# Reading the interface between a minibinder and ArsD

A proline near the start of a helix offers a nonpolar ring on the surface of our target, ArsD, the trans-acting repressor of the bacterial arsenical resistance operon. A 72-residue minibinder covers this ring and its surroundings with three strands and a helix. Structures and outcomes alike come from computed assessments of the interface, not from experiment.

Target sequence: MKIEIYDPAMCCSTGVCGPSVDPELVRMQEVLRQIEKQAAKVKVDRFGLSSAPQAFVANSVVADLLKNEGPECLPLVFIDREMVAKGKYPSNEQLQAIMKRERIDVAFGKKNKAGSCCCGTDCC

Starting binder: SPLREKYIIVDGINFLANLFRAENGLYYLVALFRDKKTGKILAWLFGLDSDNFSDKIIEKYARRLLRWARRQ

Structure prediction before any mutation:
Amino acid sequence: MKIEIYDPAMCCSTGVCGPSVDPELVRMQEVLRQIEKQAAKVKVDRFGLSSAPQAFVANSVVADLLKNEGPECLPLVFIDREMVAKGKYPSNEQLQAIMKRERIDVAFGKKNKAGSCCCGTDCC
Amino acid sequence: SPLREKYIIVDGINFLANLFRAENGLYYLVALFRDKKTGKILAWLFGLDSDNFSDKIIEKYARRLLRWARRQ
């Protein structure tokens, strides 16, 4: 399985755009990290338009969308060469459904310690 | 890699322009600039009719990117 992500032009690397963090980028980074960690046969390639424009040119579907619709068509996400998201990142639920359909066993999400105060007791 | 790369100043804004040729033989121009107020990089990919990469062509597409950015 190959996941290909065409990100919009970003300058949110540290120190240039300030401390602003897009929650969707954080969510995507974490879910993709979990997929790559847990499923050795899944490959993830991410391309930024500012850092890797040649990848956008090399994919005719991506290049045509950018030419015809402009940068608002980004992000674009492909799984096994099929577009699964356009203009937004796929949800964790969409990704989980695709992984289950392809019989890839992965788990997403934050683990809480067992017996912590977050389990319906007063956490203070 | 781009076939050609050039910096150009349009309306006091510094643009980077890259010329690419796709495997299907089509040419593309990728233009980008940094928005000073937000620090974000704004970029657009344009289809070209040829490999013409003159300052006049780059300025034309840089102005289109600017017009788009100002509507956002």

Each round makes one swap in the current lead, the best design so far.

## The sheet facing the target's Leu49, Pro53 and Val57

Round 1 puts valine in place of the binder's Ala43, giving a weaker predicted binder than the starting design. Ala43, on strand 4, rests against the target's Leu49. The variant has no reliable pose, so we can only infer that a branched side chain crowds this spot.

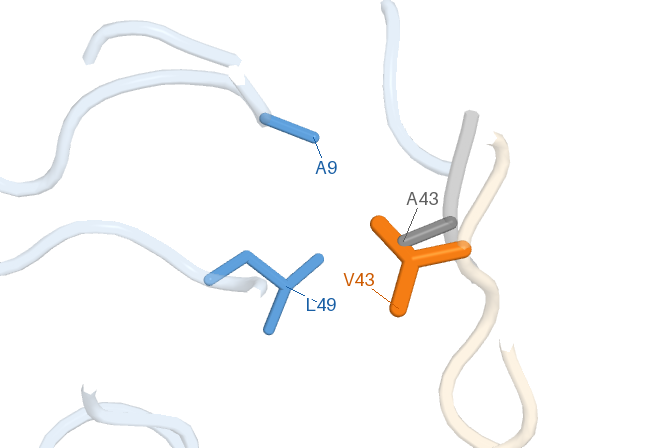
Valine (orange) in place of Ala43 (gray), with the target's Ala9 and Leu49 (blue). Here and below, any dashes link polar atoms that lie close in one sampled model; the text goes by what most predictions agree on, which may be fewer bonds.

For leucine in place of Tyr28, in round 2, the model expects binding to fall sharply. This strand 3 tyrosine lies against the target's Val57 and Ala63. Leucine's placement is uncertain, but it may lack the reach and flat face needed to cover both.

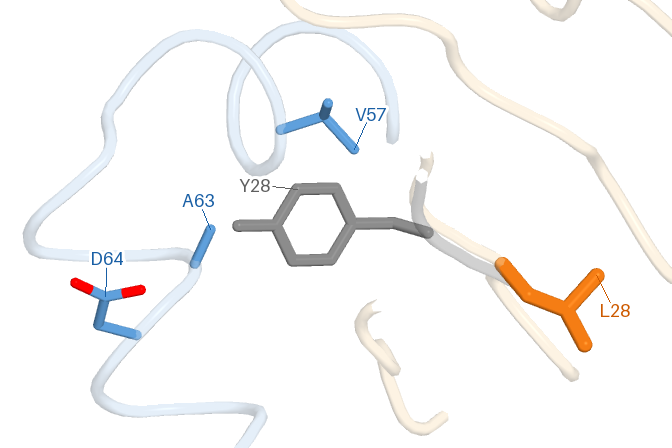
Leucine in place of Tyr28, overlaid on the earlier pose, with the target's Val57, Ala63 and Asp64.

Introduced in round 3, glycine in place of Phe20 greatly impairs predicted binding. From strand 2, the phenylalanine covers the target's Pro53, Gln54 and Val57. No trustworthy arrangement emerges with glycine, which removes that nonpolar cover and may also loosen the strand.

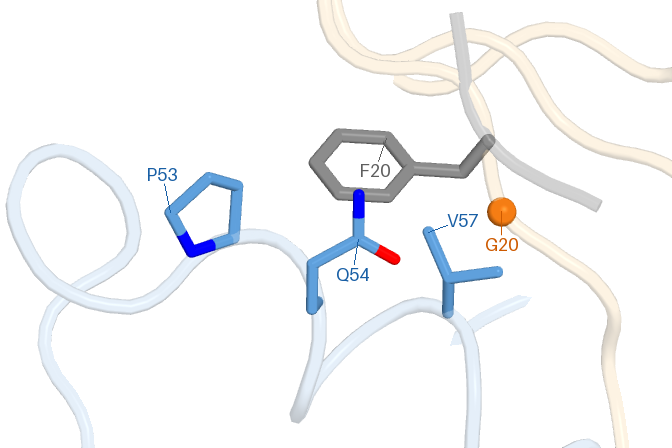
Glycine in place of Phe20, with the target's Pro53, Gln54 and Val57.

Round 4, lysine in place of Phe20, is worth a look because it severely weakens modelled binding. Its contacts cannot be assigned, but length alone seems insufficient: a flexible, charged chain is probably a poor substitute for a ring lying on proline and valine.

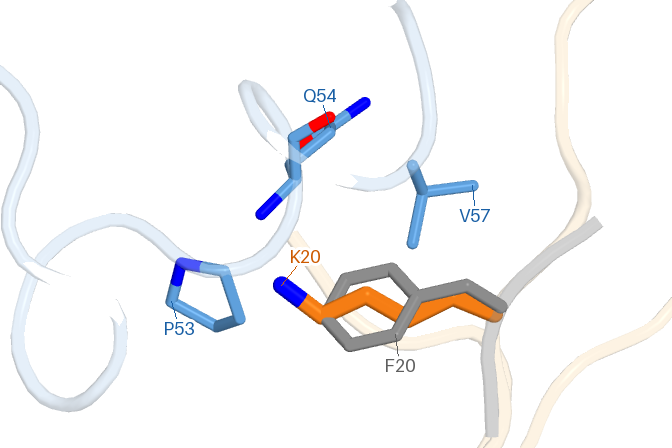
Lysine in place of Phe20, overlaid on the earlier pose, with the target's Pro53, Gln54 and Val57.

## Around the target's Ser50 and Lys67

In round 5, arginine in place of Leu16 wins on predicted affinity against the current lead. The strand 2 leucine makes no lasting contact, whereas arginine hydrogen-bonds to the backbone of the target's Ser50. A long side chain tipped with donors plausibly suits an exposed loop backbone. The binder's Leu45 also gains contact with the target's Phe56. Arg16 is carried forward.

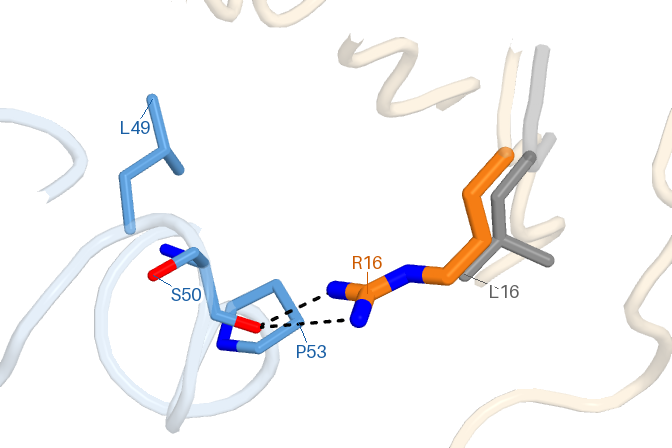
Arginine in place of Leu16, with the target's Leu49, Ser50 and Pro53.

With tyrosine in place of Gly47, the round 6 variant is computed to perform far worse than the current lead. Gly47, on strand 4, only grazes the target's Lys67. The variant cannot be positioned with confidence, perhaps because there is no room for a bulky ring.

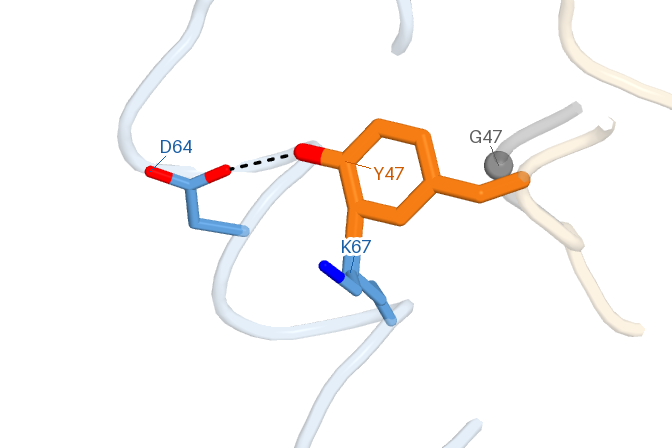
Tyrosine in place of Gly47, with the target's Asp64 and Lys67.

Round 7 tries threonine in place of Arg16, and the predicted result is a weaker binder. The hydrogen bond to the target's Ser50 disappears, presumably because threonine is too short. The binder's Leu32 also loses touch with that serine, although its Trp68 picks up the target's Met10.

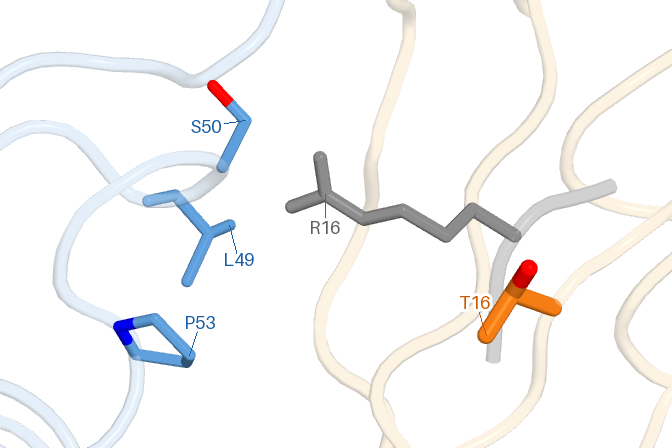
Threonine in place of Arg16, with the target's Leu49, Ser50 and Pro53.

## The target's helical face and its rim

For round 8, tyrosine in place of Leu45, binding is expected to drop steeply. In the current lead, this strand 4 leucine nestles among the target's Phe56, Val57, Ala63 and Leu66. Tyrosine yields no dependable pose, and its larger ring and polar hydroxyl probably fit this nonpolar hollow badly.

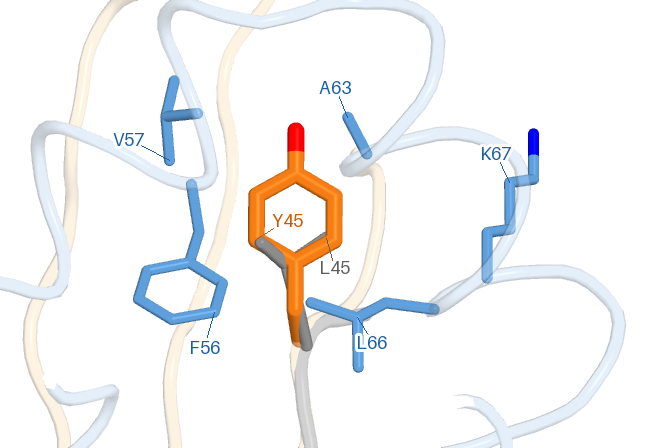
Tyrosine in place of Leu45, with the target's Phe56, Val57, Ala63, Leu66 and Lys67.

Round 9 introduces valine in place of Ala22, which badly impairs computed binding. The strand 2 alanine just brushes the target's Val57, and where valine would sit is unresolved. A light contact need not mean there is space to fill.

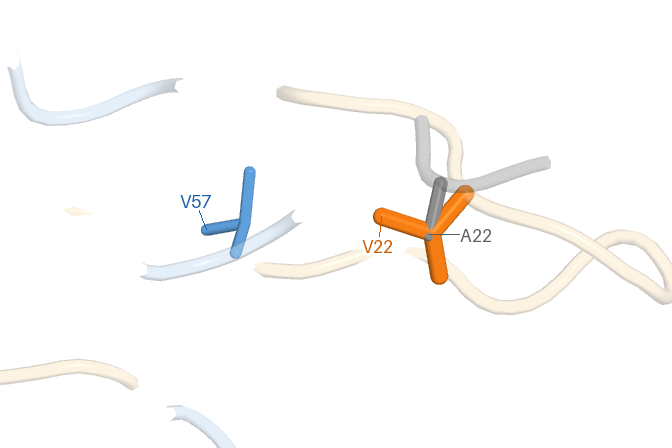
Valine in place of Ala22, with the target's Val57.

Glutamine in place of Phe20, in round 10, deserves attention because predicted binding falls a long way. Like glycine and lysine, it leaves the pose in doubt. Together, these swaps suggest that the target's Pro53, Gln54 and Val57 favor a broad nonpolar partner.

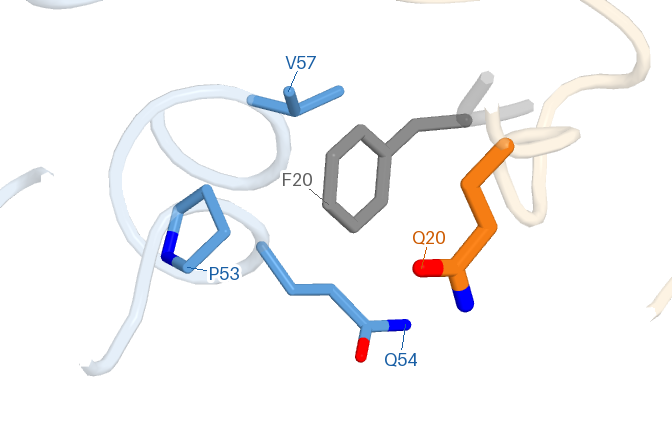
Glutamine in place of Phe20, with the target's Pro53, Gln54 and Val57.

In round 11, valine in place of Arg16 loses to the current lead on modelled affinity. Valine's side chain cannot hydrogen-bond to the target's Ser50 and finds no stable alternative contact, while the binder's Leu45 slips off the target's Ala63. Leucine, threonine and valine all trail arginine here, which suggests that reach matters.

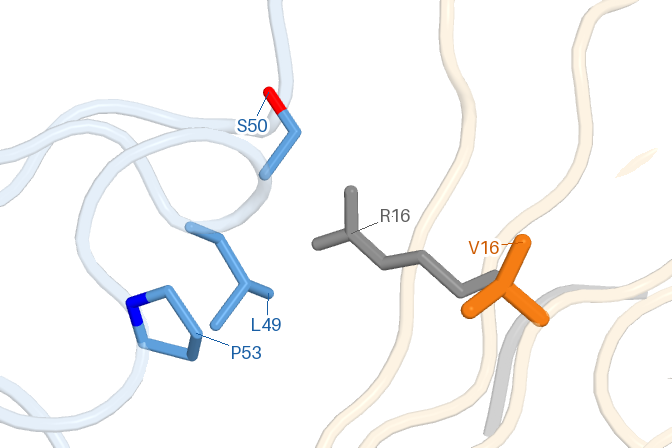
Valine in place of Arg16, with the target's Leu49, Ser50 and Pro53.

With isoleucine in place of Leu45, round 12 performs far worse than the current lead in the prediction. Leucine's fit among the target's Phe56, Val57, Ala63 and Leu66 gives way to an uncertain pose. Since these side chains are isomers, shape is the likely cause: isoleucine branches closer to the backbone.

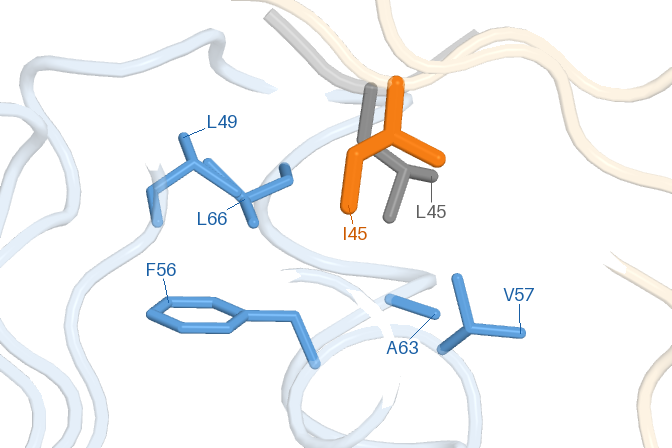
Isoleucine in place of Leu45, with the target's Leu49, Phe56, Val57, Ala63 and Leu66.

## The flanks at the target's Pro71 and Pro53

Round 13 places arginine in place of Trp68, making a much weaker predicted binder. From the binder's helix, tryptophan leans on the target's Pro71 and Glu72. Arginine forms a salt bridge with Glu72 but gives up that packing. A charge pair, probably competing with water, seems poor compensation for an aromatic face against proline.

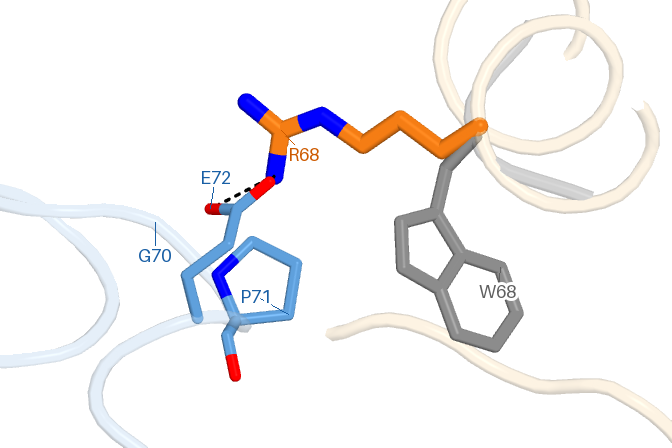
Arginine in place of Trp68, with the old binder overlaid on the new pose beside the target's Gly70, Pro71 and Glu72.

For isoleucine in place of Leu32, in round 14, the model expects binding to rise. Both side chains touch the target's Ser50 from strand 3, so the contacts do not explain the gain. Isoleucine's general preference for strands may contribute. Ile32 joins Arg16 in the current lead.

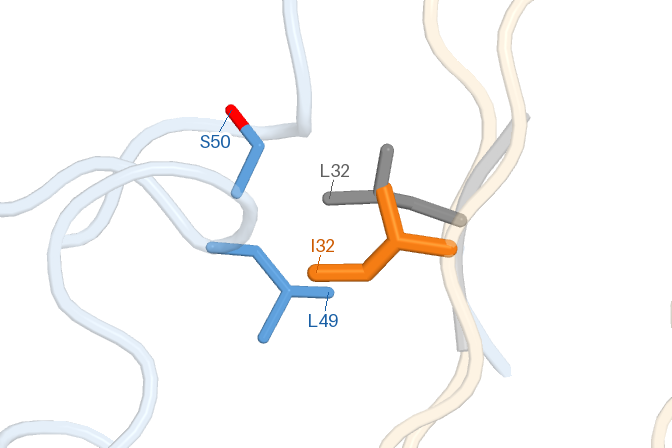
Isoleucine in place of Leu32, with the target's Leu49 and Ser50.

Introduced into this updated lead in round 15, valine in place of Ala43 strongly impairs predicted binding. Alanine still meets the target's Leu49, and valine again gives no credible pose. A loss in both backgrounds supports the inference that space here is tight.

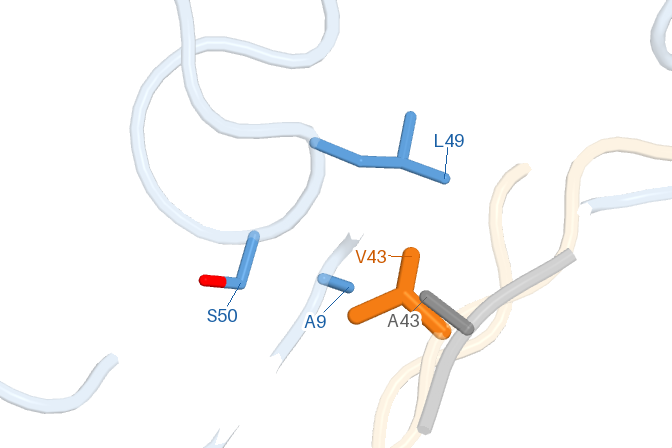
Valine in place of Ala43, with the target's Ala9, Leu49 and Ser50.

Round 16, methionine in place of Asn18, merits a look because it improves predicted binding. The strand 2 asparagine has no consistent partner on the target, whereas methionine settles against Pro53, whose ring plausibly suits a flexible nonpolar chain. The gain comes even though the binder's Arg16 loses its hydrogen bond to the target's Ser50. Met18 is kept.

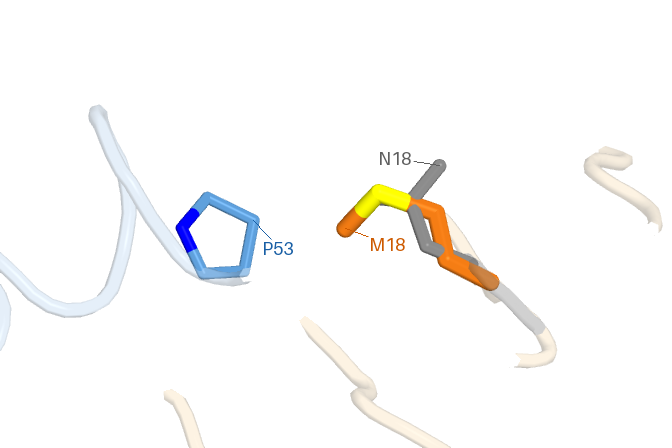
Methionine in place of Asn18, with the target's Pro53.

## The whole interface

The best design overall carries Arg16, Met18 and Ile32. It is predicted to bind far better than the start, and its interface is modelled with confidence.

Final binder: SPLREKYIIVDGINFRAMLFRAENGLYYLVAIFRDKKTGKILAWLFGLDSDNFSDKIIEKYARRLLRWARRQ

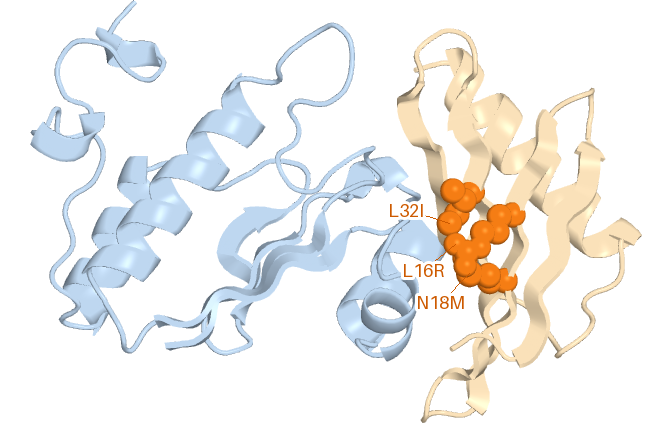
The final complex, with the target pale blue, the binder pale orange and the side chains that differ from the start as orange spheres.

The predictions favor a largely nonpolar, closely fitted surface. They prefer aromatic rings at binder positions 20, 28 and 68: phenylalanine over the target's Pro53, Gln54 and Val57, tyrosine on its Val57 and Ala63, and tryptophan on its Pro71 and Glu72. Position 45 calls for leucine in the hollow beside the target's Phe56 and Leu66. The binder's Ser1, Val30, Ile41 and Trp44 also make contact, but their preferences are untested.

Near the target's Ser50 and Pro53, the predictions favor methionine at binder position 18 and isoleucine at 32. Arginine is the best residue tried at 16, though those comparisons precede Met18 and the loss of the hydrogen bond. They argue against adding bulk at the binder's Ala22, Ala43 or Gly47, reshaping its Leu45, or trading its aromatic contacts for smaller, polar or charged side chains, even when a salt bridge is on offer.